Q: How does an antibody grip a small helical surface where acidic and basic side chains lie among exposed aromatic rings and a polar loop?

A: It has to match charges and hydrogen-bond partners closely enough to repay the water it displaces, while finding nonpolar surface to cover. That is the problem posed by this archaeal protein, which contains an RNA polymerase sigma factor 70 region 4 type 2 domain.

Q: The target sequence is MKNNKKKEEYISIPSHVLKDRTLSVLEALVEYLKEKQNLTYHEISILINRDERNIWTVYSRAKKKRENARKRNKK

The starting antibody Fv is VH: EVQLLESGGGLVRPGGSLRLSCAASEFNVSSNMMVWVRQAPGKGLEWVSAIRNVRNKIYYADSVKSRFTISRDNSKNTLYLQMNSLRAEDTAVYYCARTNVGDDESSGLWGRGTLVTVSS VL: QSVLTQPPSVSAAPGQKVAVSCSGSSSIKSMYELSWYQQLPGTAPKLLIYDAIERPSGIPDRFSGSKSGTSATLGITGLQTGDEADYYCGTWDDSLDAWVFGGGTRLTVL

Co-folded model of the target and the binder:
Amino acid sequence: MKNNKKKEEYISIPSHVLKDRTLSVLEALVEYLKEKQNLTYHEISILINRDERNIWTVYSRAKKKRENARKRNKK
Amino acid sequence: EVQLLESGGGLVRPGGSLRLSCAASEFNVSSNMMVWVRQAPGKGLEWVSAIRNVRNKIYYADSVKSRFTISRDNSKNTLYLQMNSLRAEDTAVYYCARTNVGDDESSGLWGRGTLVTVSS
Amino acid sequence: QSVLTQPPSVSAAPGQKVAVSCSGSSSIKSMYELSWYQQLPGTAPKLLIYDAIERPSGIPDRFSGSKSGTSATLGITGLQTGDEADYYCGTWDDSLDAWVFGGGTRLTVL
Repeated sequence: MKNNKKKEEYISIPSHVLKDRTLSVLEALVEYLKEKQNLTYHEISILINRDERNIWTVYSRAKKKRENARKRNKK
Repeated sequence: EVQLLESGGGLVRPGGSLRLSCAASEFNVSSNMMVWVRQAPGKGLEWVSAIRNVRNKIYYADSVKSRFTISRDNSKNTLYLQMNSLRAEDTAVYYCARTNVGDDESSGLWGRGTLVTVSS
Repeated sequence: QSVLTQPPSVSAAPGQKVAVSCSGSSSIKSMYELSWYQQLPGTAPKLLIYDAIERPSGIPDRFSGSKSGTSATLGITGLQTGDEADYYCGTWDDSLDAWVFGGGTRLTVL
């Protein structure tokens, strides 16, 4: 057991992350934590107290929504 | 273009030192998780070290702990691997890599590698 | 003693399909962040699949990934002679605070 474990860890979320109406709030948060902060799904699950499988699914959903939006804008 | 370019490899005697550099183009090493991975001739991939953008955490494989030091210089946008007390088993091509994920082409980016040979 | 175990080789004819397995040791809890890399002879590794199932931009859809429990599979359909390479699975292991790679699988296209 690590003696230096912190009770709470903070990662700042720029408010503009939540302005994208294509994604739900949770999807936008998870996308930011994965892509910009490079956290593992395990680390995100601890940070926001959600199951790792759920986090993985949420990110998969966000990527799908981004892909669909990109296809519509390309043509 | 987004790329990584390693340099600093060469021939060195056992017990010697080398410093590897990995220059990044068109993205900041400070904003990414960066790793060193090596591959001995005819062998598989072996992770060496990582430095994370989150909280600047640094990790080493047990085989290199206390002998190798990963660092970065944000003003030069360059990742380093200082290798001391080199041994024959450290002979390998050393790659730097960006392990970030996402849909862009810079996800999982690897450099071309630089050869380190440790020989008497 | 590999945390990730791969078969040493697989082979199939051009146009066919092949699967490359990656099995986690008891320390592996899940494959949610499992990546697949292709290494063509004499070249650096290239990311094929991340998060077990996702293709980065530029990877053709004949490459696919799947997972079940603590195992992952890379699928390659429509095999081409240019697919002859070594294939590695790899992941960050939160229990070890380390990246771990499988031993690699050599694909031969006959």

How should I read the results?

A: The structures and binding effects are plausible, but all are computed and none is measured. Numbering runs sequentially along each chain, without an antibody numbering scheme. Each design is compared with the reference, the best so far, which is initially the starting Fv.

Q: What do heavy-chain N32Q and R55D do?

A: Predicted binding is essentially unchanged. Position 32 in CDR-H1 only grazes target Asn38 either way, while Asp55 in CDR-H2 gives up the arginine's contact with target Glu9. Some polar links elsewhere disappear, and heavy-chain Asp103 takes over a salt bridge to target Lys63 from light-chain Asp51. Neither mutation is kept.

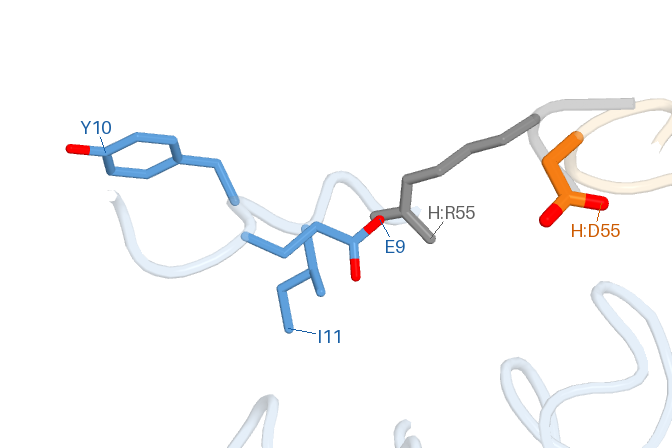
Heavy-chain R55D is shown near target Glu9, Tyr10 and Ile11, with the old side chain gray, the new one orange and target residues blue. Only one of the repeated predictions is pictured each time, with dashes for its possible hydrogen bonds; the text counts only contacts that most of the models share.

Q: And light-chain Y50I?

A: The calculation is indifferent, so the reference stands. Framework Tyr50 rests against target Lys63, whereas isoleucine makes no lasting contact. That packing apparently contributes little here.

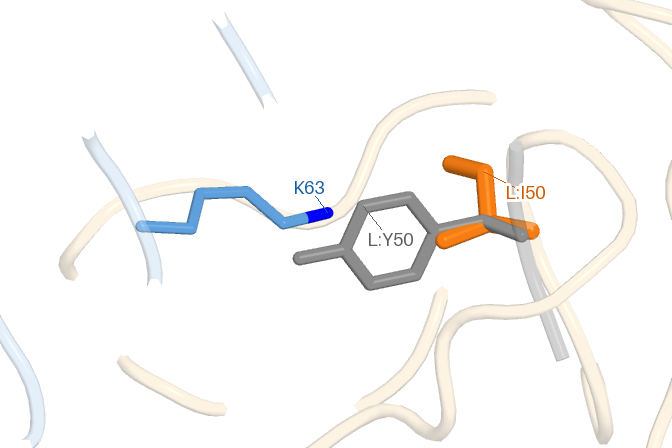
Light-chain Y50I is shown with target Lys63.

Q: What about heavy-chain R52Y with N100D?

A: Predicted binding is much weaker. Arg52 in CDR-H2 forms a salt bridge with target Glu43 and a hydrogen bond to the Asn38 backbone; tyrosine merely leans on Asn38. In CDR-H3, Asp100 loses the asparagine's hydrogen bond and packing with that same target residue. Both mutations remove hydrogen-bond donors from this loop's surroundings, and either could be costly.

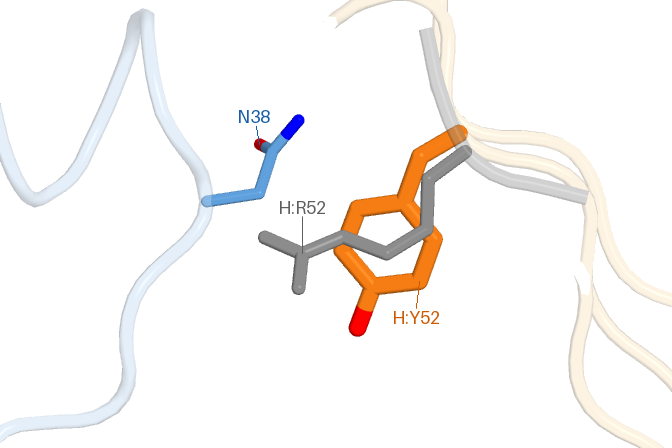
Heavy-chain R52Y is shown near target Asn38, with the old binder laid onto the new pose.

Q: How does heavy-chain R52T fare alone?

A: It is disfavored by the calculation. Threonine is too short to keep the links to target Asn38 and Glu43. Heavy-chain Arg55 picks up Glu43, evidently without making up the loss, which suggests that the position of the positive charge matters.

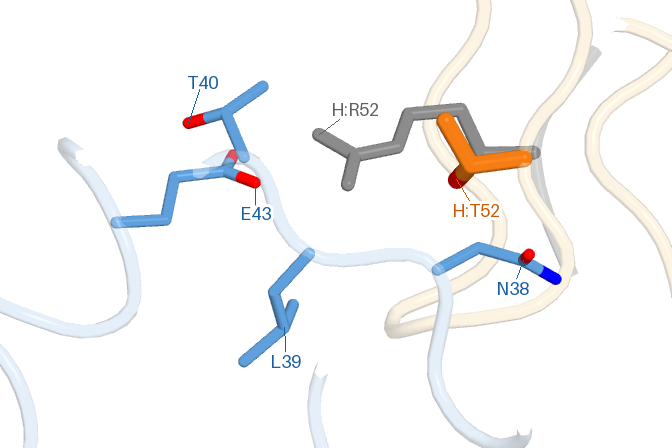
Heavy-chain R52T is shown with target Asn38, Leu39, Thr40 and Glu43.

Q: What happens with heavy-chain S31W and light-chain Y50L?

A: Predicted binding stays about level, and neither is adopted. The backbone hydrogen bond from CDR-H1 Ser31 to target Asn38 goes, as does Tyr50's packing on target Lys63, and neither replacement finds a steady partner. New contacts from heavy-chain Val101 to target Glu35 and from Gly102 to target Tyr59 may compensate.

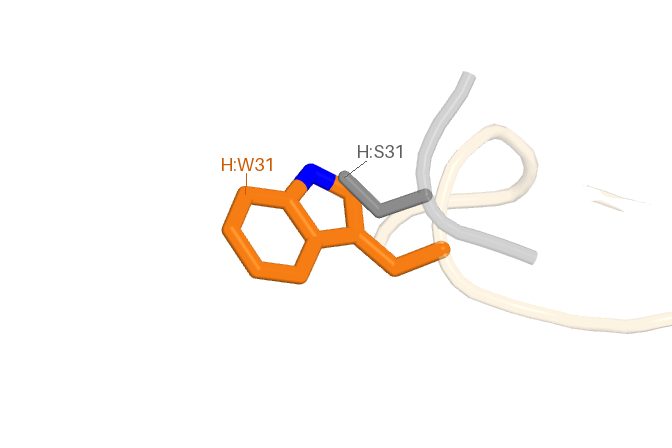
Heavy-chain S31W is shown with no target residue close enough to draw.

Q: What of light-chain Y32E and W92Y?

A: The calculation strongly disfavors them and yields no reliable complex. In the reference, CDR-L1 Tyr32 nestles among target Tyr41, Glu52, Arg53 and Trp56, while CDR-L3 Trp92 covers target Thr40. Glutamate would replace a broad ring with a negative charge near Glu52, a plausible problem, though the smaller ring at 92 may also contribute.

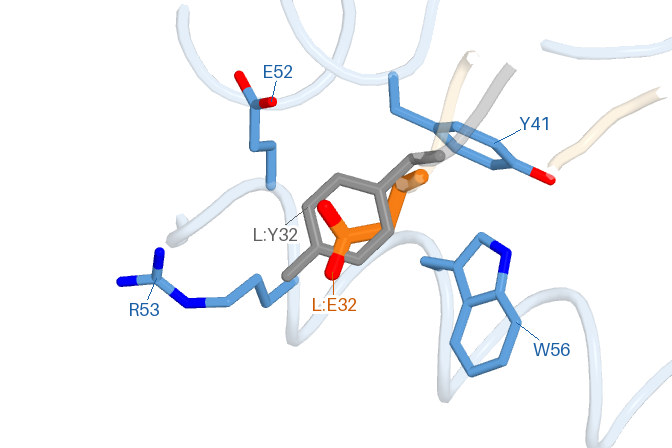
Light-chain Y32E is shown with target Tyr41, Glu52, Arg53 and Trp56.

Q: And heavy-chain R52F with light-chain Y50D?

A: Predicted binding is far weaker, with no trustworthy placement of the antibody. Phenylalanine cannot supply Arg52's polar bonds to target Asn38 and Glu43, which fits the other losses at this position. Aspartate also removes the ring beside target Lys63, and its share of the damage is unknown.

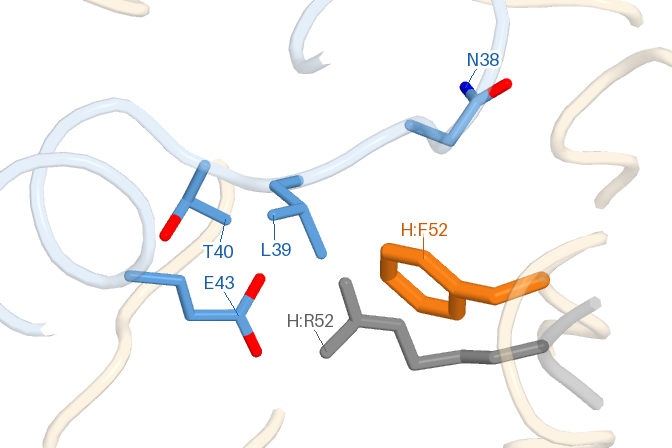
Heavy-chain R52F is shown with target Asn38, Leu39, Thr40 and Glu43.

Q: What comes of heavy-chain V54E and light-chain E33Y?

A: This design is heavily disfavored by the calculation, and its binding geometry is uncertain. In the reference, CDR-H2 Val54 touches target Gln37 and Leu39. CDR-L1 Glu33 pairs with target Lys34, lies against Thr40 and hydrogen-bonds to the Tyr41 backbone. Putting charge against leucine could hurt, as could crowding a ring into the acid's place.

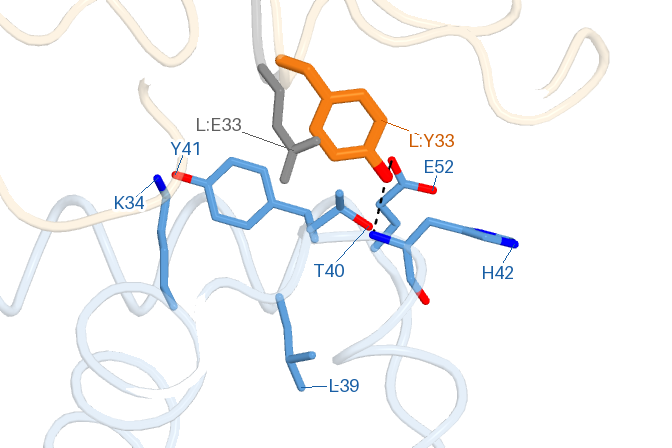
Light-chain E33Y is shown with target Lys34, Leu39, Thr40, Tyr41, His42 and Glu52.

Q: How about heavy-chain D103I and light-chain D94E?

A: Predicted binding hardly moves, so the starting Fv remains the reference. CDR-H3 position 103 trades a salt bridge with target Arg70 for packing against Lys63 and Arg66. In CDR-L3, Glu94 retains the aspartate's contacts with target Thr40 and His42, along with its like-charge proximity to Glu43.

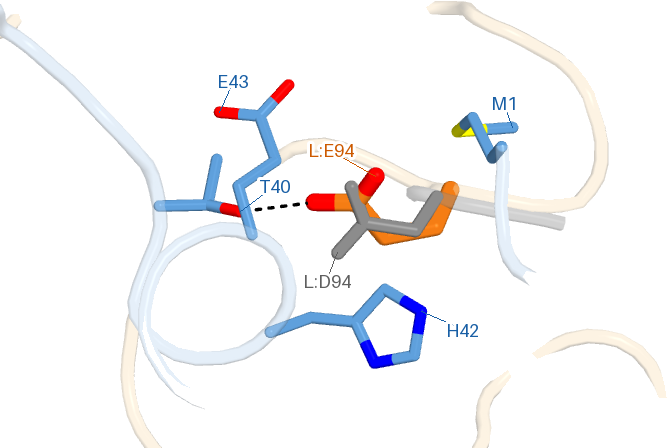
Light-chain D94E is shown with target Met1, Thr40, His42 and Glu43.

Q: What do heavy-chain G102R and light-chain E33D do?

A: Predicted binding is stronger, and this design becomes the reference. In CDR-H3, Arg102 hydrogen-bonds to the backbone of target Glu35, a residue the glycine only brushes. The shorter Asp33 preserves the contacts with target Lys34, Thr40 and Tyr41, although it lies near negatively charged Glu52. Light-chain Tyr32 loses its backbone hydrogen bond to target Trp56. This pair alone cannot show which mutation helps.

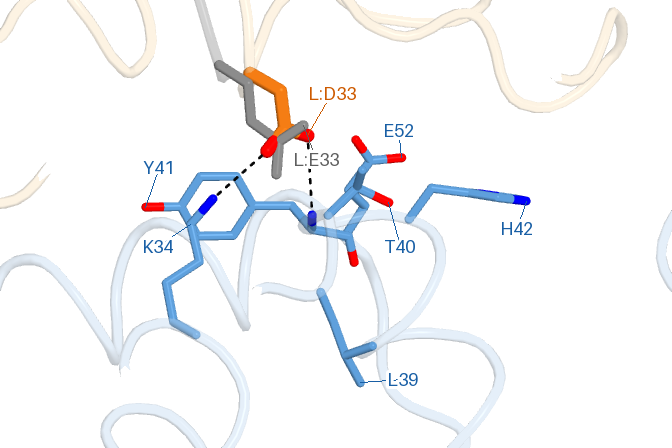
Light-chain E33D is shown with target Lys34, Leu39, Thr40, Tyr41, His42 and Glu52.

Q: And heavy-chain V54I with light-chain D97L?

A: The calculation has no real preference, and neither is retained. Ile54 extends the valine's packing from target Leu39 to Ile11, while light-chain Lys67 loses touch with target Trp56. CDR-L3 position 97 has no stable target contact before or after.

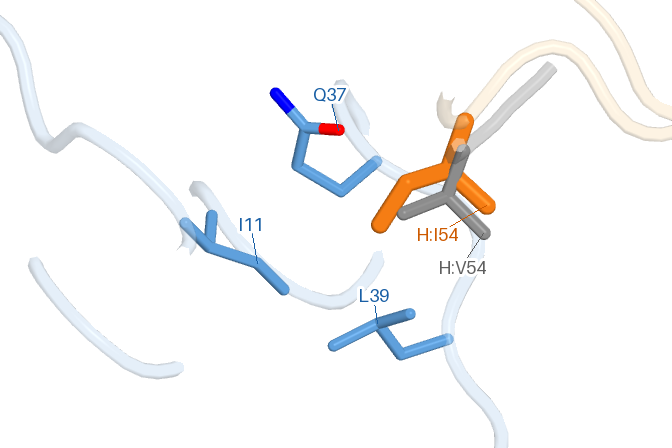
Heavy-chain V54I is shown with target Ile11, Gln37 and Leu39.

Q: What about light-chain Y32A and S95T?

A: Predicted binding is much weaker. Alanine still touches target Tyr41 and Trp56 but no longer reaches Glu52 or Arg53. The antibody shifts, breaking hydrogen bonds from heavy-chain Arg52 and Asn53 to the target's Lys36–Asn38 stretch. Since CDR-L3 position 95 stays clear of the target, the missing ring is the likelier cause, perhaps because it seats the whole Fv.

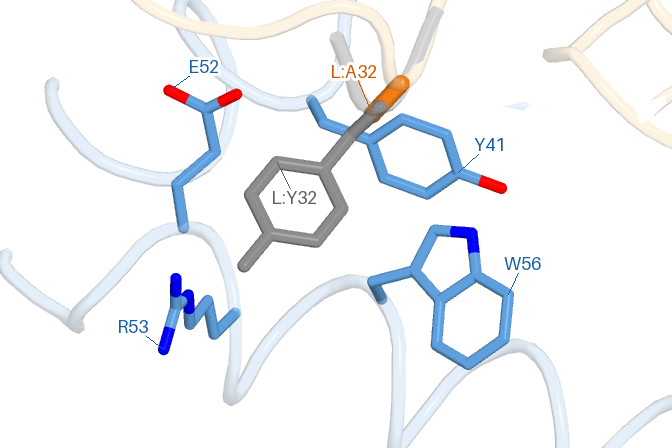
Light-chain Y32A is shown with target Tyr41, Glu52, Arg53 and Trp56.

Q: How do heavy-chain R102N and light-chain S95Y compare?

A: They leave predicted binding about the same, and the reference holds. Asn102 only skims target Glu35, giving up the arginine's hydrogen bond, and even tyrosine finds no regular partner from position 95.

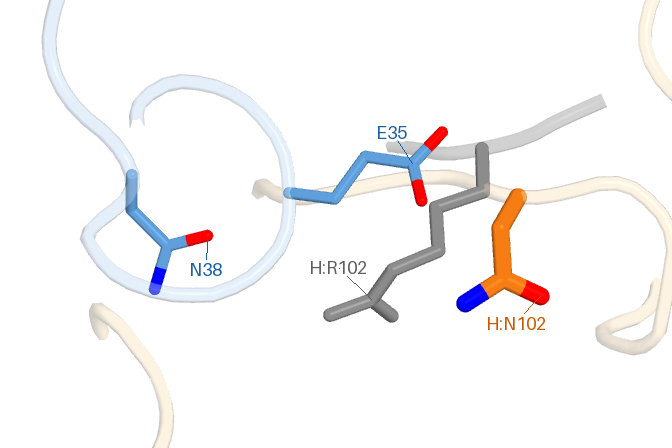
Heavy-chain R102N is shown with target Glu35 and Asn38.

Q: And heavy-chain R102I by itself?

A: It is neutral in the calculation, so Arg102 stays. Isoleucine loses the bond to target Glu35 and makes no steady substitute. That bond therefore seems dispensable, hinting that the earlier gain comes from light-chain Asp33 or from replacing flexible glycine.

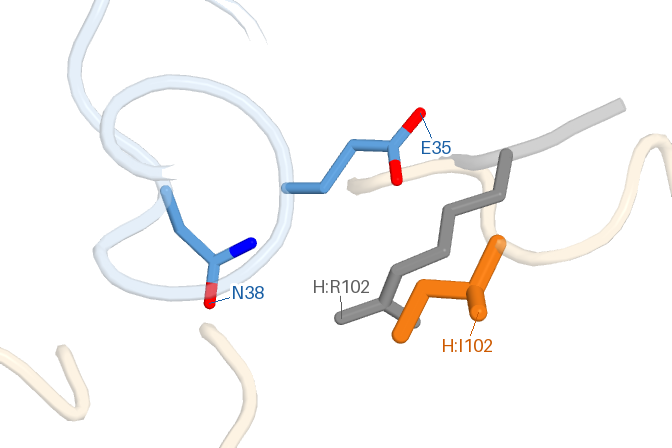
Heavy-chain R102I is shown with target Glu35 and Asn38.

Q: What does light-chain D51V do?

A: Predicted binding is weaker. In the current reference, CDR-L2 Asp51 forms a salt bridge with target Lys34 and a hydrogen bond with Tyr41. Valine packs against target Tyr41 and Tyr59 and keeps the backbone bond to Trp56, but cannot make those side-chain links. Contacts elsewhere also rearrange, including the loss of light-chain Glu54's salt bridge to target Lys63. Despite its aromatic neighbors, this spot appears to suit an acid.

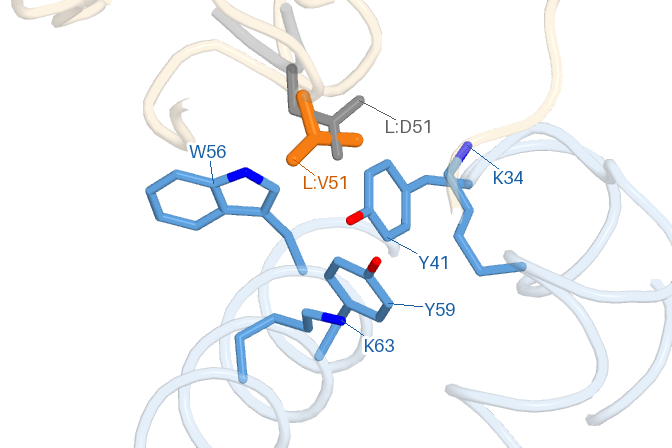
Light-chain D51V is shown with target Lys34, Tyr41, Trp56, Tyr59 and Lys63.

Q: What about light-chain E54Y?

A: The calculation favors it, and it joins the reference. CDR-L2 Glu54 packs against target Lys63 and forms a salt bridge with it. Tyrosine gives up the charge pairing but covers both Ser60 and Lys63 and hydrogen-bonds to Ser60. Light-chain Tyr50 also gains a hydrogen bond to Lys63. A ring lying along this helix may be worth more than an exposed salt bridge competing with water.

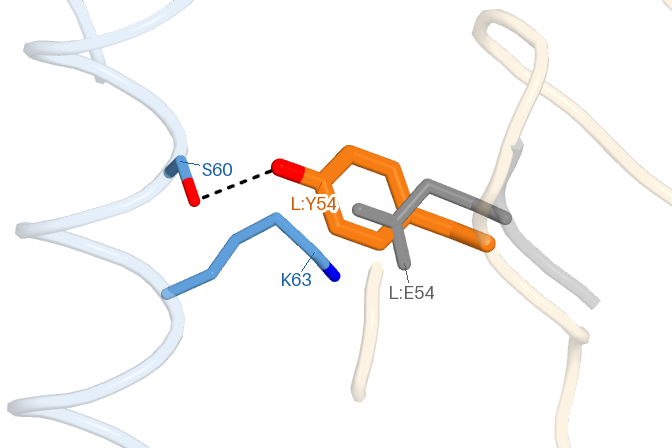
Light-chain E54Y is shown with target Ser60 and Lys63.

Q: And heavy-chain M33W with V101T?

A: Together they give stronger predicted binding and are carried forward. CDR-H1 Met33 hardly reaches target Asn38, whereas tryptophan rests on Thr40, which light-chain Asp94 stops packing against. CDR-H3 position 101 loses its faint contact with target Glu35 and Tyr59. The new ring's coverage is a plausible explanation, but neither mutation is tested alone.

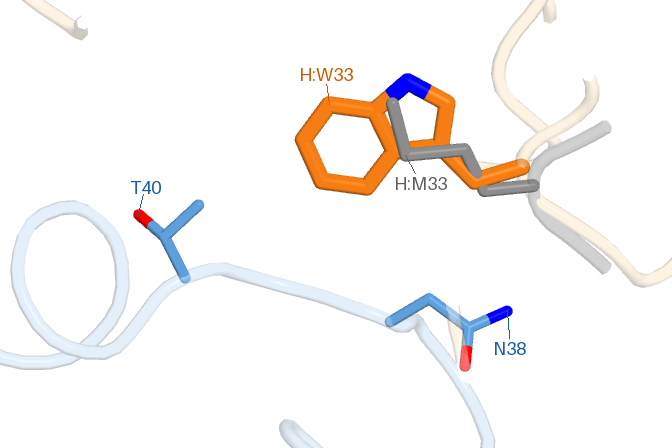
Heavy-chain M33W is shown with target Asn38 and Thr40.

Q: What do heavy-chain V54H and light-chain D94N do?

A: Predicted binding is little changed, and neither is kept. His54 adds target Ile11 to the valine's contact with Leu39. Asn94 stays against target His42, hydrogen-bonds to Thr40 and removes the like charge near Glu43. The contacts do not explain why this brings no gain.

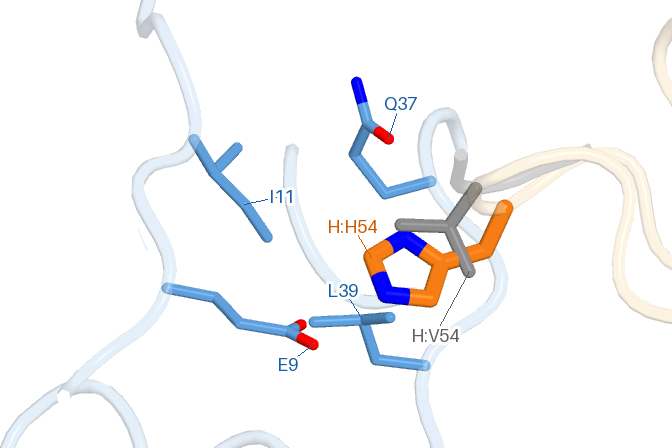
Heavy-chain V54H is shown with target Glu9, Ile11, Gln37 and Leu39.

Q: Which design is best overall?

A: It combines heavy-chain M33W, V101T and G102R with light-chain E33D and E54Y. Its interface is confidently modelled, and its predicted binding is much stronger than the starting Fv's.

Its sequence is VH: EVQLLESGGGLVRPGGSLRLSCAASEFNVSSNWMVWVRQAPGKGLEWVSAIRNVRNKIYYADSVKSRFTISRDNSKNTLYLQMNSLRAEDTAVYYCARTNTRDDESSGLWGRGTLVTVSS VL: QSVLTQPPSVSAAPGQKVAVSCSGSSSIKSMYDLSWYQQLPGTAPKLLIYDAIYRPSGIPDRFSGSKSGTSATLGITGLQTGDEADYYCGTWDDSLDAWVFGGGTRLTVL

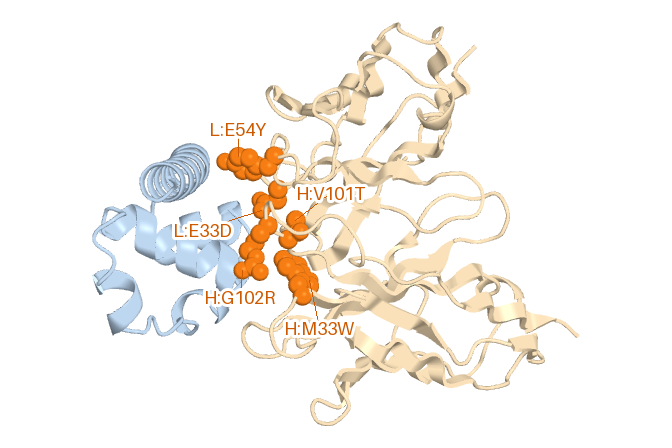
The final complex is shown with the target pale blue, the binder pale orange and side chains that differ from the start as orange spheres.

Q: What does this target want from a binder?

A: The predictions favor polar groups around the target's Asn38 loop and Glu43, supplied by heavy-chain Arg52 and supported by Asn53 and Asn100. They favor acids at light-chain 33 and 51, facing target Lys34 and Tyr41. They also favor aromatic cover: light-chain Tyr32 beside target Tyr41 and Trp56, light-chain Tyr54 along target Ser60 and Lys63, and probably heavy-chain Trp33 on target Thr40.

Heavy-chain 102 tolerates varied side chains, and light-chain 50 and 94 allow some substitution. Avoid replacing heavy-chain Arg52, stripping the ring from light-chain 32 or making light-chain 51 nonpolar. An acid at heavy-chain 54 or 100 and a ring at light-chain 33 are also suspect, though each is tested only alongside another mutation.